Student: How does a binder cover a surface where charged side chains sit right beside oily and aromatic ones? That is the problem on this type II toxin-antitoxin system HicB family antitoxin from Clostridium, where the site spans strands, helices and loops.

The target sequence is: MNVKLKIPVIIYKEGDTFTAEYVGLKNIEYGYSTLEELKKDFIKGIESGIEGLVEHNLSIPDTETIIKELRGELELQSFEMIQSIEFIEYTITA

The starting design, a helical minibinder of 63 residues, is: GFTVAERIENVLSFRESVEKKNARKVERMKERGLSPQQVAKARELLAEKAAELIGRLLKEAKQ

Tutor: Covering nonpolar surface is generally favorable, but polar groups that lose their water need new partners, so we have to watch both. All the structures and outcomes we discuss come from a prediction model, and real binding may differ.

Student: The first mutant is Glu48Arg, in the binder's second helix. What does reversing that charge do?

Tutor: It is predicted to be neutral. Neither glutamate nor arginine keeps a steady contact with the target, so the charge has no evident partner. Elsewhere, binder Leu34 comes away from target Thr17. We keep the starting design.

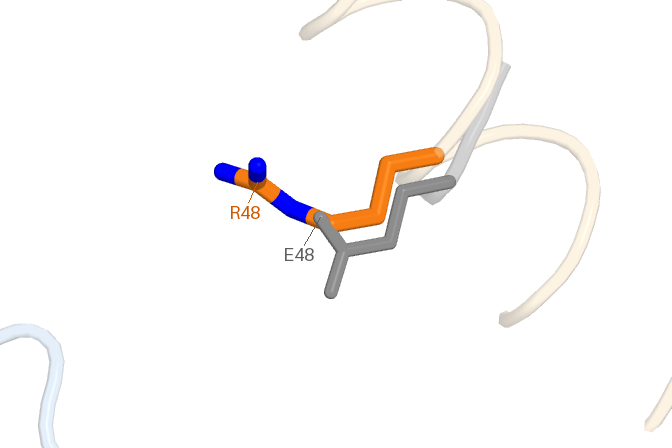
Glu48Arg, with no target residue near enough to draw; close-ups show the old side chain in gray, the new in orange and target residues in blue. Here and below, any dashes link polar atoms that lie close in one sampled model; the text goes by what most predictions agree on, which may be fewer bonds.

Student: What about Arg56Lys, farther along that helix?

Tutor: It ranks about the same, and is not kept. Arginine forms a salt bridge with target Glu73, whereas lysine finds no lasting partner. Binder Lys25 also leaves target Glu29, but binder Glu60 no longer sits by the like charge of target Glu69, so the changes may offset one another.

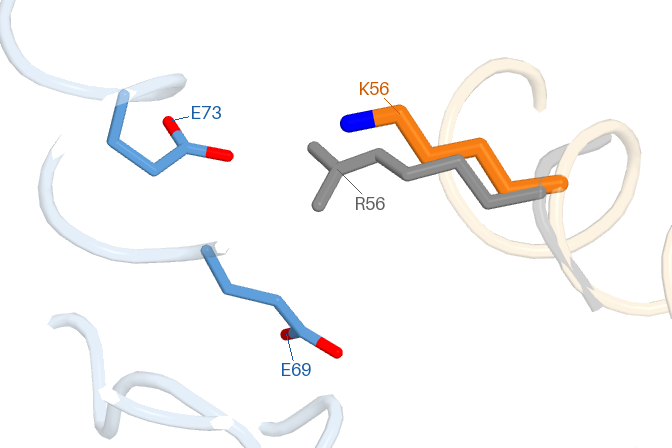
Arg56Lys with target Glu69 and Glu73.

Student: And Gln38Lys, near the start of the second helix?

Tutor: That is expected to hurt. The glutamine has no steady contact to lose, yet with lysine the binder cannot be placed reliably on the target. The contacts don't explain why.

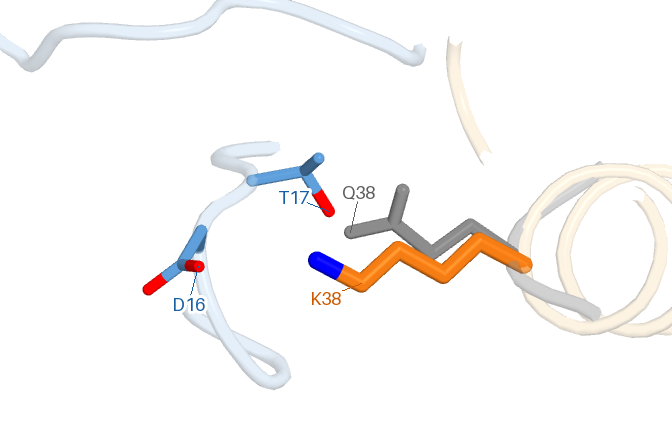
Gln38Lys laid onto the earlier pose, with target Asp16 and Thr17.

Student: Suppose we combine Ser13Pro in the first helix with Lys49Thr in the second.

Tutor: Predicted affinity is far lower. Ser13 normally hydrogen-bonds to target His56, while Lys49 pairs with target Glu21 and Glu73 and rests against Ile28. The mutant has no dependable pose. Proline lacks the hydroxyl and tends to disrupt helices, and threonine lacks the charge, so either could be responsible.

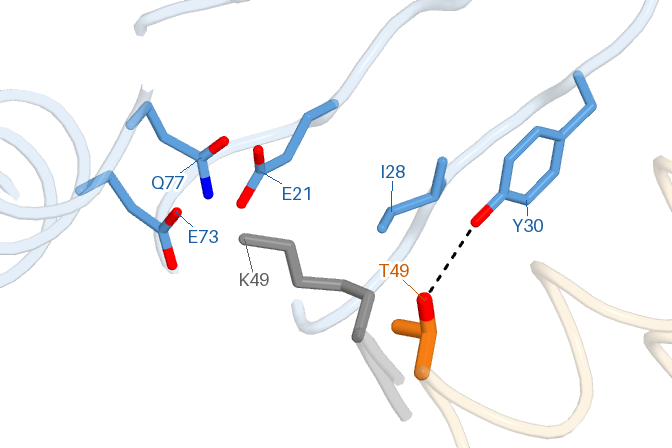
Lys49Thr with target Glu21, Ile28, Tyr30, Glu73 and Gln77.

Student: What of Lys49Arg, together with Leu34Lys in the loop between the helices?

Tutor: This pair ranks worse, and its placement is uncertain. Arginine keeps the charge that paired with the target's glutamates but changes its shape, while lysine puts a charge where leucine lay against target Thr17. We can't separate their effects.

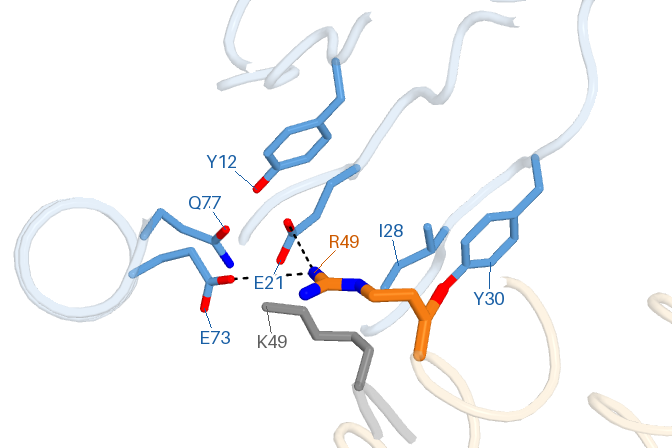
Lys49Arg with target Tyr12, Glu21, Ile28, Tyr30, Glu73 and Gln77.

Student: Next come Phe14Glu, Leu46Phe and Arg56Lys together.

Tutor: They are predicted to be strongly deleterious, leaving no clear docking arrangement. Phe14, in the first helix, nestles among target Lys26, Gly52, His56 and Leu58, where burying a carboxylate would probably be costly. Leu46, in the second, meets target Tyr30, and a ring may not fit there. Since Arg56Lys alone is neutral, suspicion falls on the other two.

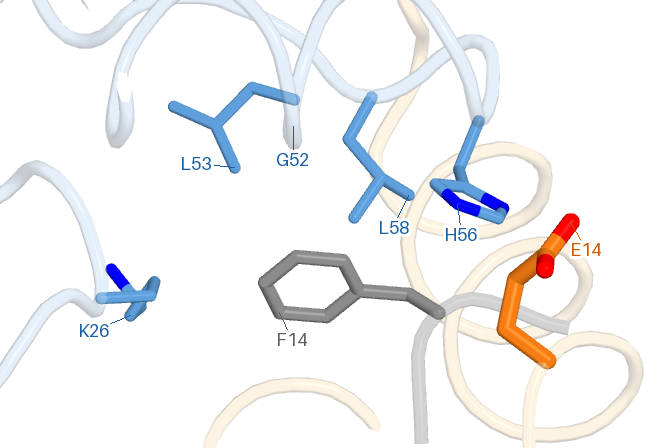
Phe14Glu laid onto the earlier pose, with target Lys26, Gly52, Leu53, His56 and Leu58.

Student: How does Arg32His fare, at the end of the first helix?

Tutor: It ranks worse, so the starting design still stands. Arginine hydrogen-bonds to the backbone of target Gly31, in a strand. The shorter histidine may not reach, though the mutant's pose is too uncertain to tell.

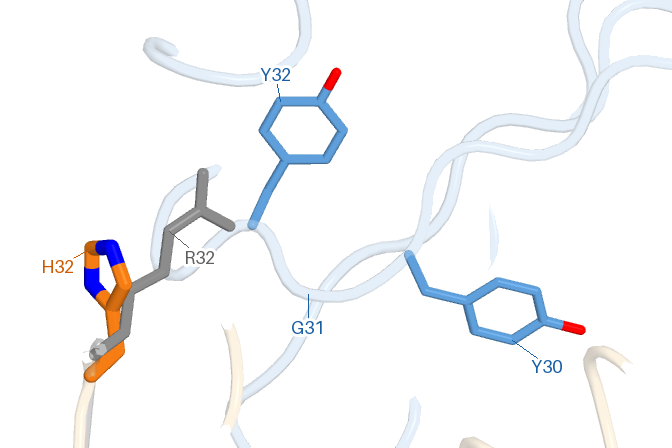
Arg32His laid onto the earlier pose, with target Tyr30, Gly31 and Tyr32.

Student: And Lys41Arg with Leu57Met, both in the second helix?

Tutor: Predicted affinity is higher, making this the best design so far. Lys41 only leans on target Glu14, whereas arginine forms a salt bridge with it. The flexible methionine keeps leucine's contact with target Lys26 and also reaches Leu58. Either gain might outweigh binder Lys25 losing its packing against target Glu29.

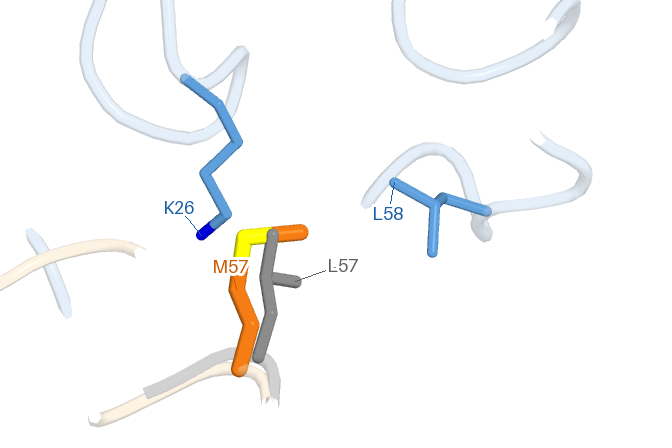
Leu57Met with target Lys26 and Leu58.

Student: Building on that, what do Ser13Leu, Phe14Trp and Gln38Arg do?

Tutor: Together they are expected to hurt. Leucine gives up serine's hydrogen bond and merely grazes target His56. Tryptophan keeps target Lys26, His56 and Leu58 but loses Gly52, and position 38 makes only glancing contacts, before and after. A new hydrogen bond from binder Lys25 to target Asn27 apparently doesn't compensate.

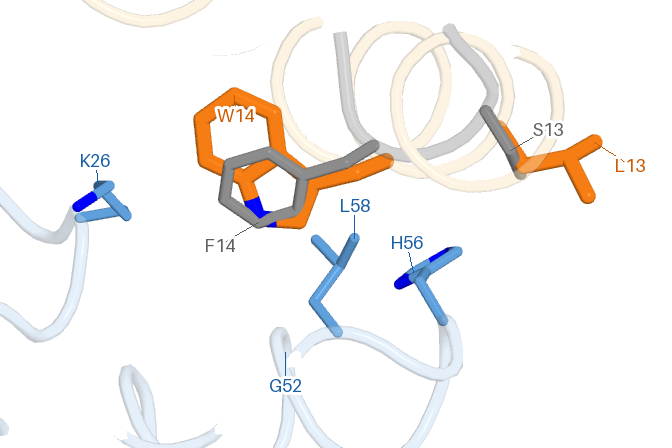
Phe14Trp and Ser13Leu with target Lys26, Gly52, His56 and Leu58.

Student: What about Ala50Asn alone, midway along the second helix?

Tutor: It is predicted to be beneficial, and we carry it forward. Alanine has no steady contact, and asparagine just brushes target Ile28. However, binder Leu53 now packs against Ile28, so the benefit may be indirect, through better coverage of that nonpolar side chain.

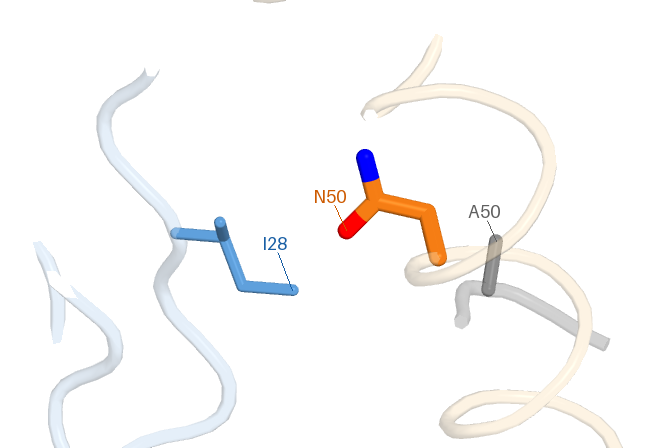
Ala50Asn with target Ile28.

Student: Then we have Lys21Glu and Met29Ala in the first helix, plus Glu60Lys in the second.

Tutor: That mutant ranks better and becomes the best design so far. Position 21 loses faint contacts with target Ser48 and Gly52, and Ala29 only skims target Gly31, where methionine covered both it and Tyr30. In return, Lys60 removes a negative charge near target Glu69, and binder Phe14 gains target Leu53. Less repulsion is a plausible reason, but no swap is isolated.

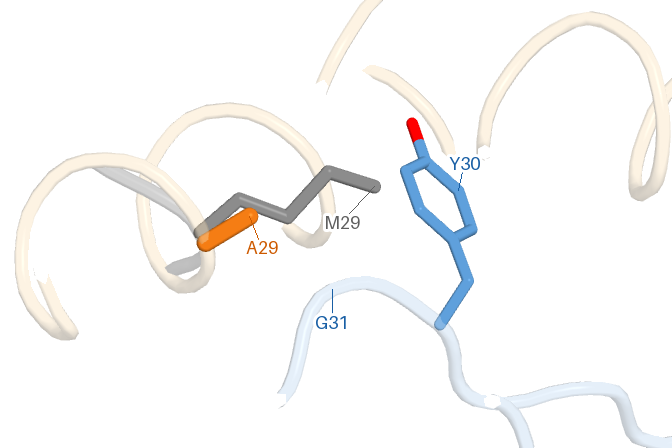
Met29Ala with target Tyr30 and Gly31.

Student: What happens with Ala29Ile and Arg56Tyr?

Tutor: They rank far worse, and the binder's position becomes unclear. Tyrosine cannot replace arginine's salt bridge to target Glu73. Lysine loses that bridge harmlessly in the starting design, though, so the ring's bulk, or branched isoleucine beside target Gly31, may matter more.

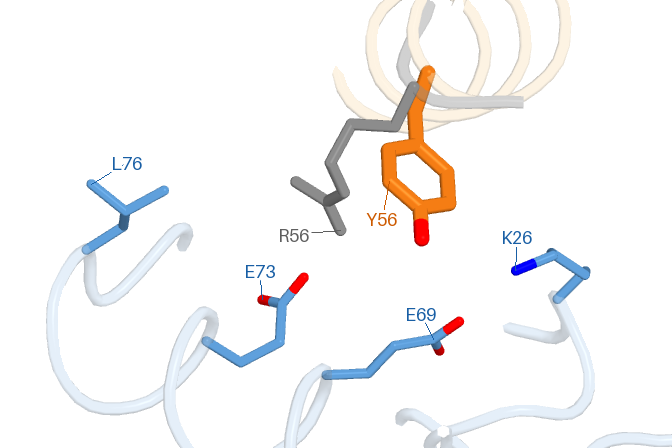
Arg56Tyr with target Lys26, Glu69, Glu73 and Leu76.

Student: And Arg28Lys, in the first helix, with Met57Phe?

Tutor: Predicted affinity is much lower. Arg28 has a salt bridge with target Glu29 that lysine fails to keep, despite its equal charge. Phenylalanine retains target Lys26 and Leu58 and adds Leu53. The lost bridge is the visible cost, although the ring could contribute too.

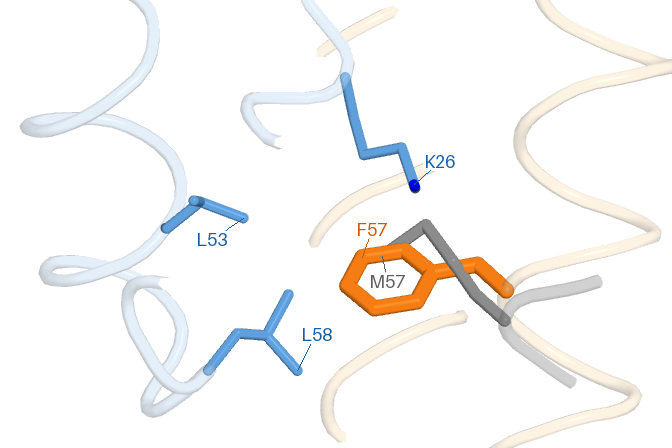
Met57Phe with target Lys26, Leu53 and Leu58.

Student: How about Lys49Asn with Met57Glu?

Tutor: These are expected to help, and both join the best design so far. Asn49 gives up the salt bridges to target Glu21 and Glu73, stays against Ile28, and packs against Lys26 while hydrogen-bonding to its backbone. Glu57 keeps target Leu58 but leaves Lys26. A short amide suits an exposed strand backbone, which may be part of the gain.

The whole pose also shifts. Binder Phe14 trades packing against target Lys26 for a backbone hydrogen bond to His56, while binder Lys25 and Arg32 settle against target Ile28 and Glu29, respectively. Binder Leu46 leaves target Ile28, and binder Arg56 leaves target Glu73. Neither swap can take sole credit.

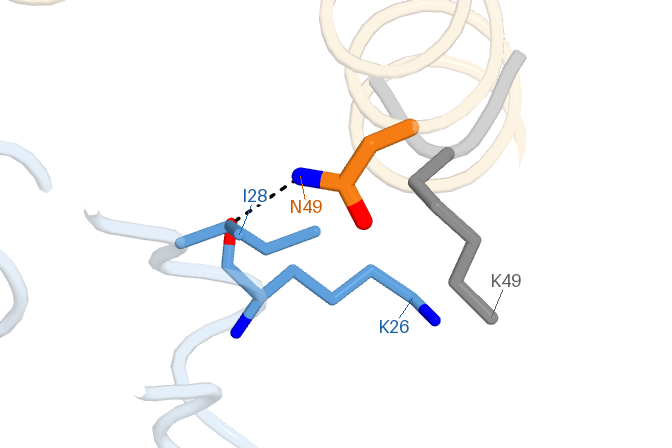
Lys49Asn with target Lys26 and Ile28, the old binder laid onto the new pose.

Student: Back in the loop, what does Leu34Asn do?

Tutor: Predicted affinity is about unchanged, so leucine stays. Packing against target Gly31 becomes a hydrogen bond to its backbone. Binder Arg32 bonds there too, and binder Gln38 and Arg41 engage target Tyr30. But Arg32 loses its salt bridge to target Glu29, and binder Leu46 loses Tyr30, so the exchange seems even.

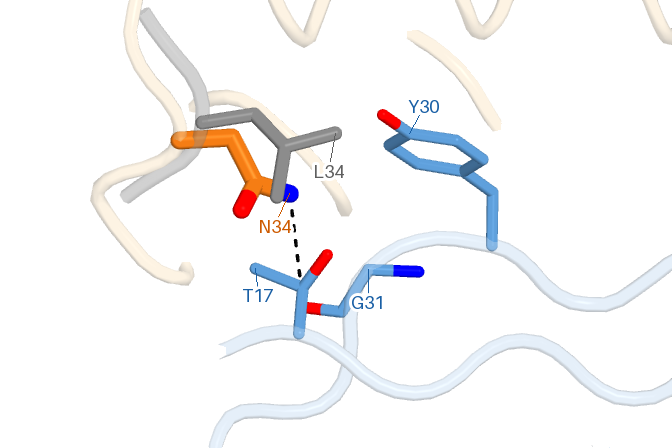
Leu34Asn with target Thr17, Tyr30 and Gly31.

Student: And Phe2Trp, in the binder's opening loop, with Arg28Glu?

Tutor: That is expected to hurt greatly, and no trustworthy pose emerges. Phe2 rests on target Asn57, where tryptophan would need more room. Glu28 would turn the salt bridge with target Glu29 into a meeting of like charges, a likely but unproven cause.

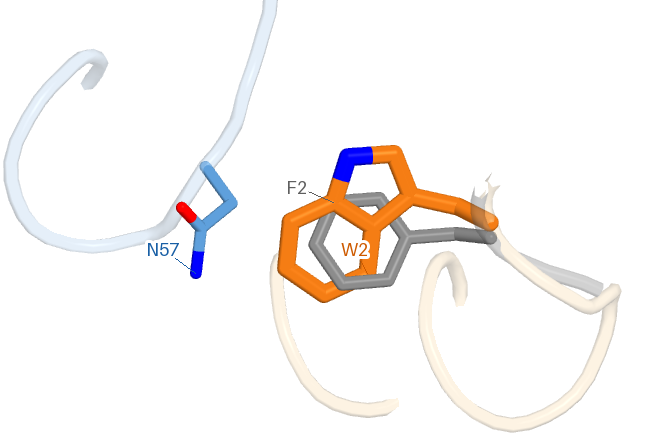
Phe2Trp laid onto the earlier pose, with target Asn57.

Student: What about Leu34Ile with Leu53Tyr?

Tutor: The pair is predicted to be strongly deleterious. The binder's Leu34 lies against target Gly31, and its Leu53, in the second helix, against target Lys26. Altered branching or a large phenol could spoil those fits, but the mutant cannot be positioned well enough to say which.

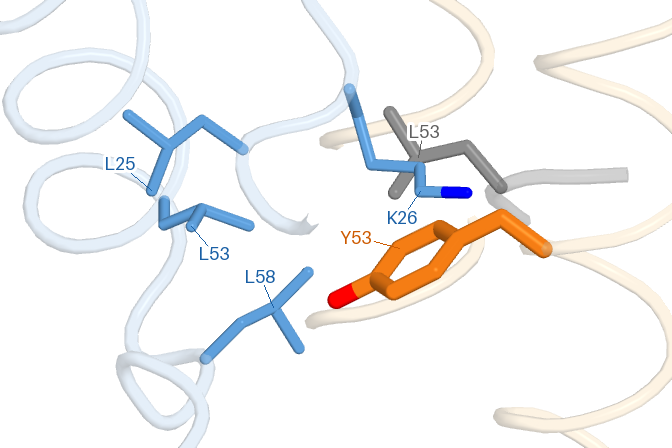
Binder Leu53Tyr with target Leu25, Lys26, Leu53 and Leu58.

Student: And Arg43Lys, in the second helix?

Tutor: It ranks far worse. Neither side chain steadily touches the target, so direct contacts don't explain it. Elsewhere, binder Arg56 and Lys60 lose hydrogen bonds to the target's Gly24 backbone and Ser59, respectively. Binder Arg32 stops packing against target Glu29, and binder Glu21 approaches that like charge. The effect may be indirect.

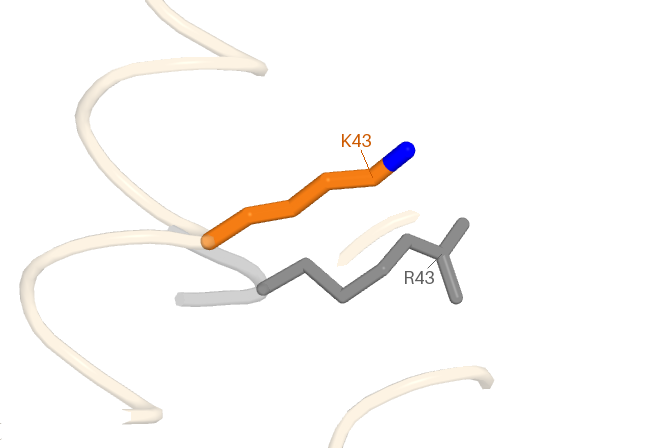
Arg43Lys, with no target residue near enough to draw.

Student: Which design comes out best overall?

Tutor: The one carrying Lys21Glu, Met29Ala, Lys41Arg, Lys49Asn, Ala50Asn, Leu57Glu and Glu60Lys. It ranks far better than the start, and its interface is predicted with confidence.

Its sequence is: GFTVAERIENVLSFRESVEKENARKVERAKERGLSPQQVARARELLAENNAELIGRELKKAKQ

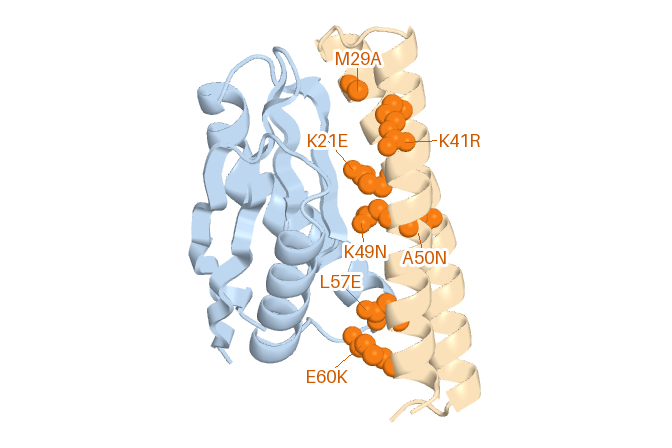
The final complex, with the target pale blue, the binder pale orange and side chains that differ from the start as orange spheres.

Student: So what does this target want from a binder?

Tutor: The predictions favor phenylalanine at binder position 14, against target Gly52, Leu53, His56 and Leu58, with a small hydrogen-bonding serine at 13 for His56. Along the target's strands, they favor long, positive side chains: binder Arg28 and Arg32 pair with target Glu29, and binder Lys25 and Arg32 hydrogen-bond to the backbone.

On the second helix, the favored design covers target Tyr30 with nonpolar Ala42, Leu45 and Leu46. It surrounds target Lys26 with Asn49 for the backbone, Glu52 for the charge and Leu53 for packing, while binder Arg56 pairs with target Glu69. Asparagine at 50 and arginine at 43 are also preferred, despite little or no direct contact.

The predictions disfavor histidine at binder position 32 and lysine at 38 or 43. More tentatively, since these swaps come in combinations, they argue against proline in the first helix, replacing Phe14 or Arg28, adding aromatic bulk at 46, 53, 56 or 57, and pointing acidic side chains at target Glu29 or Glu69.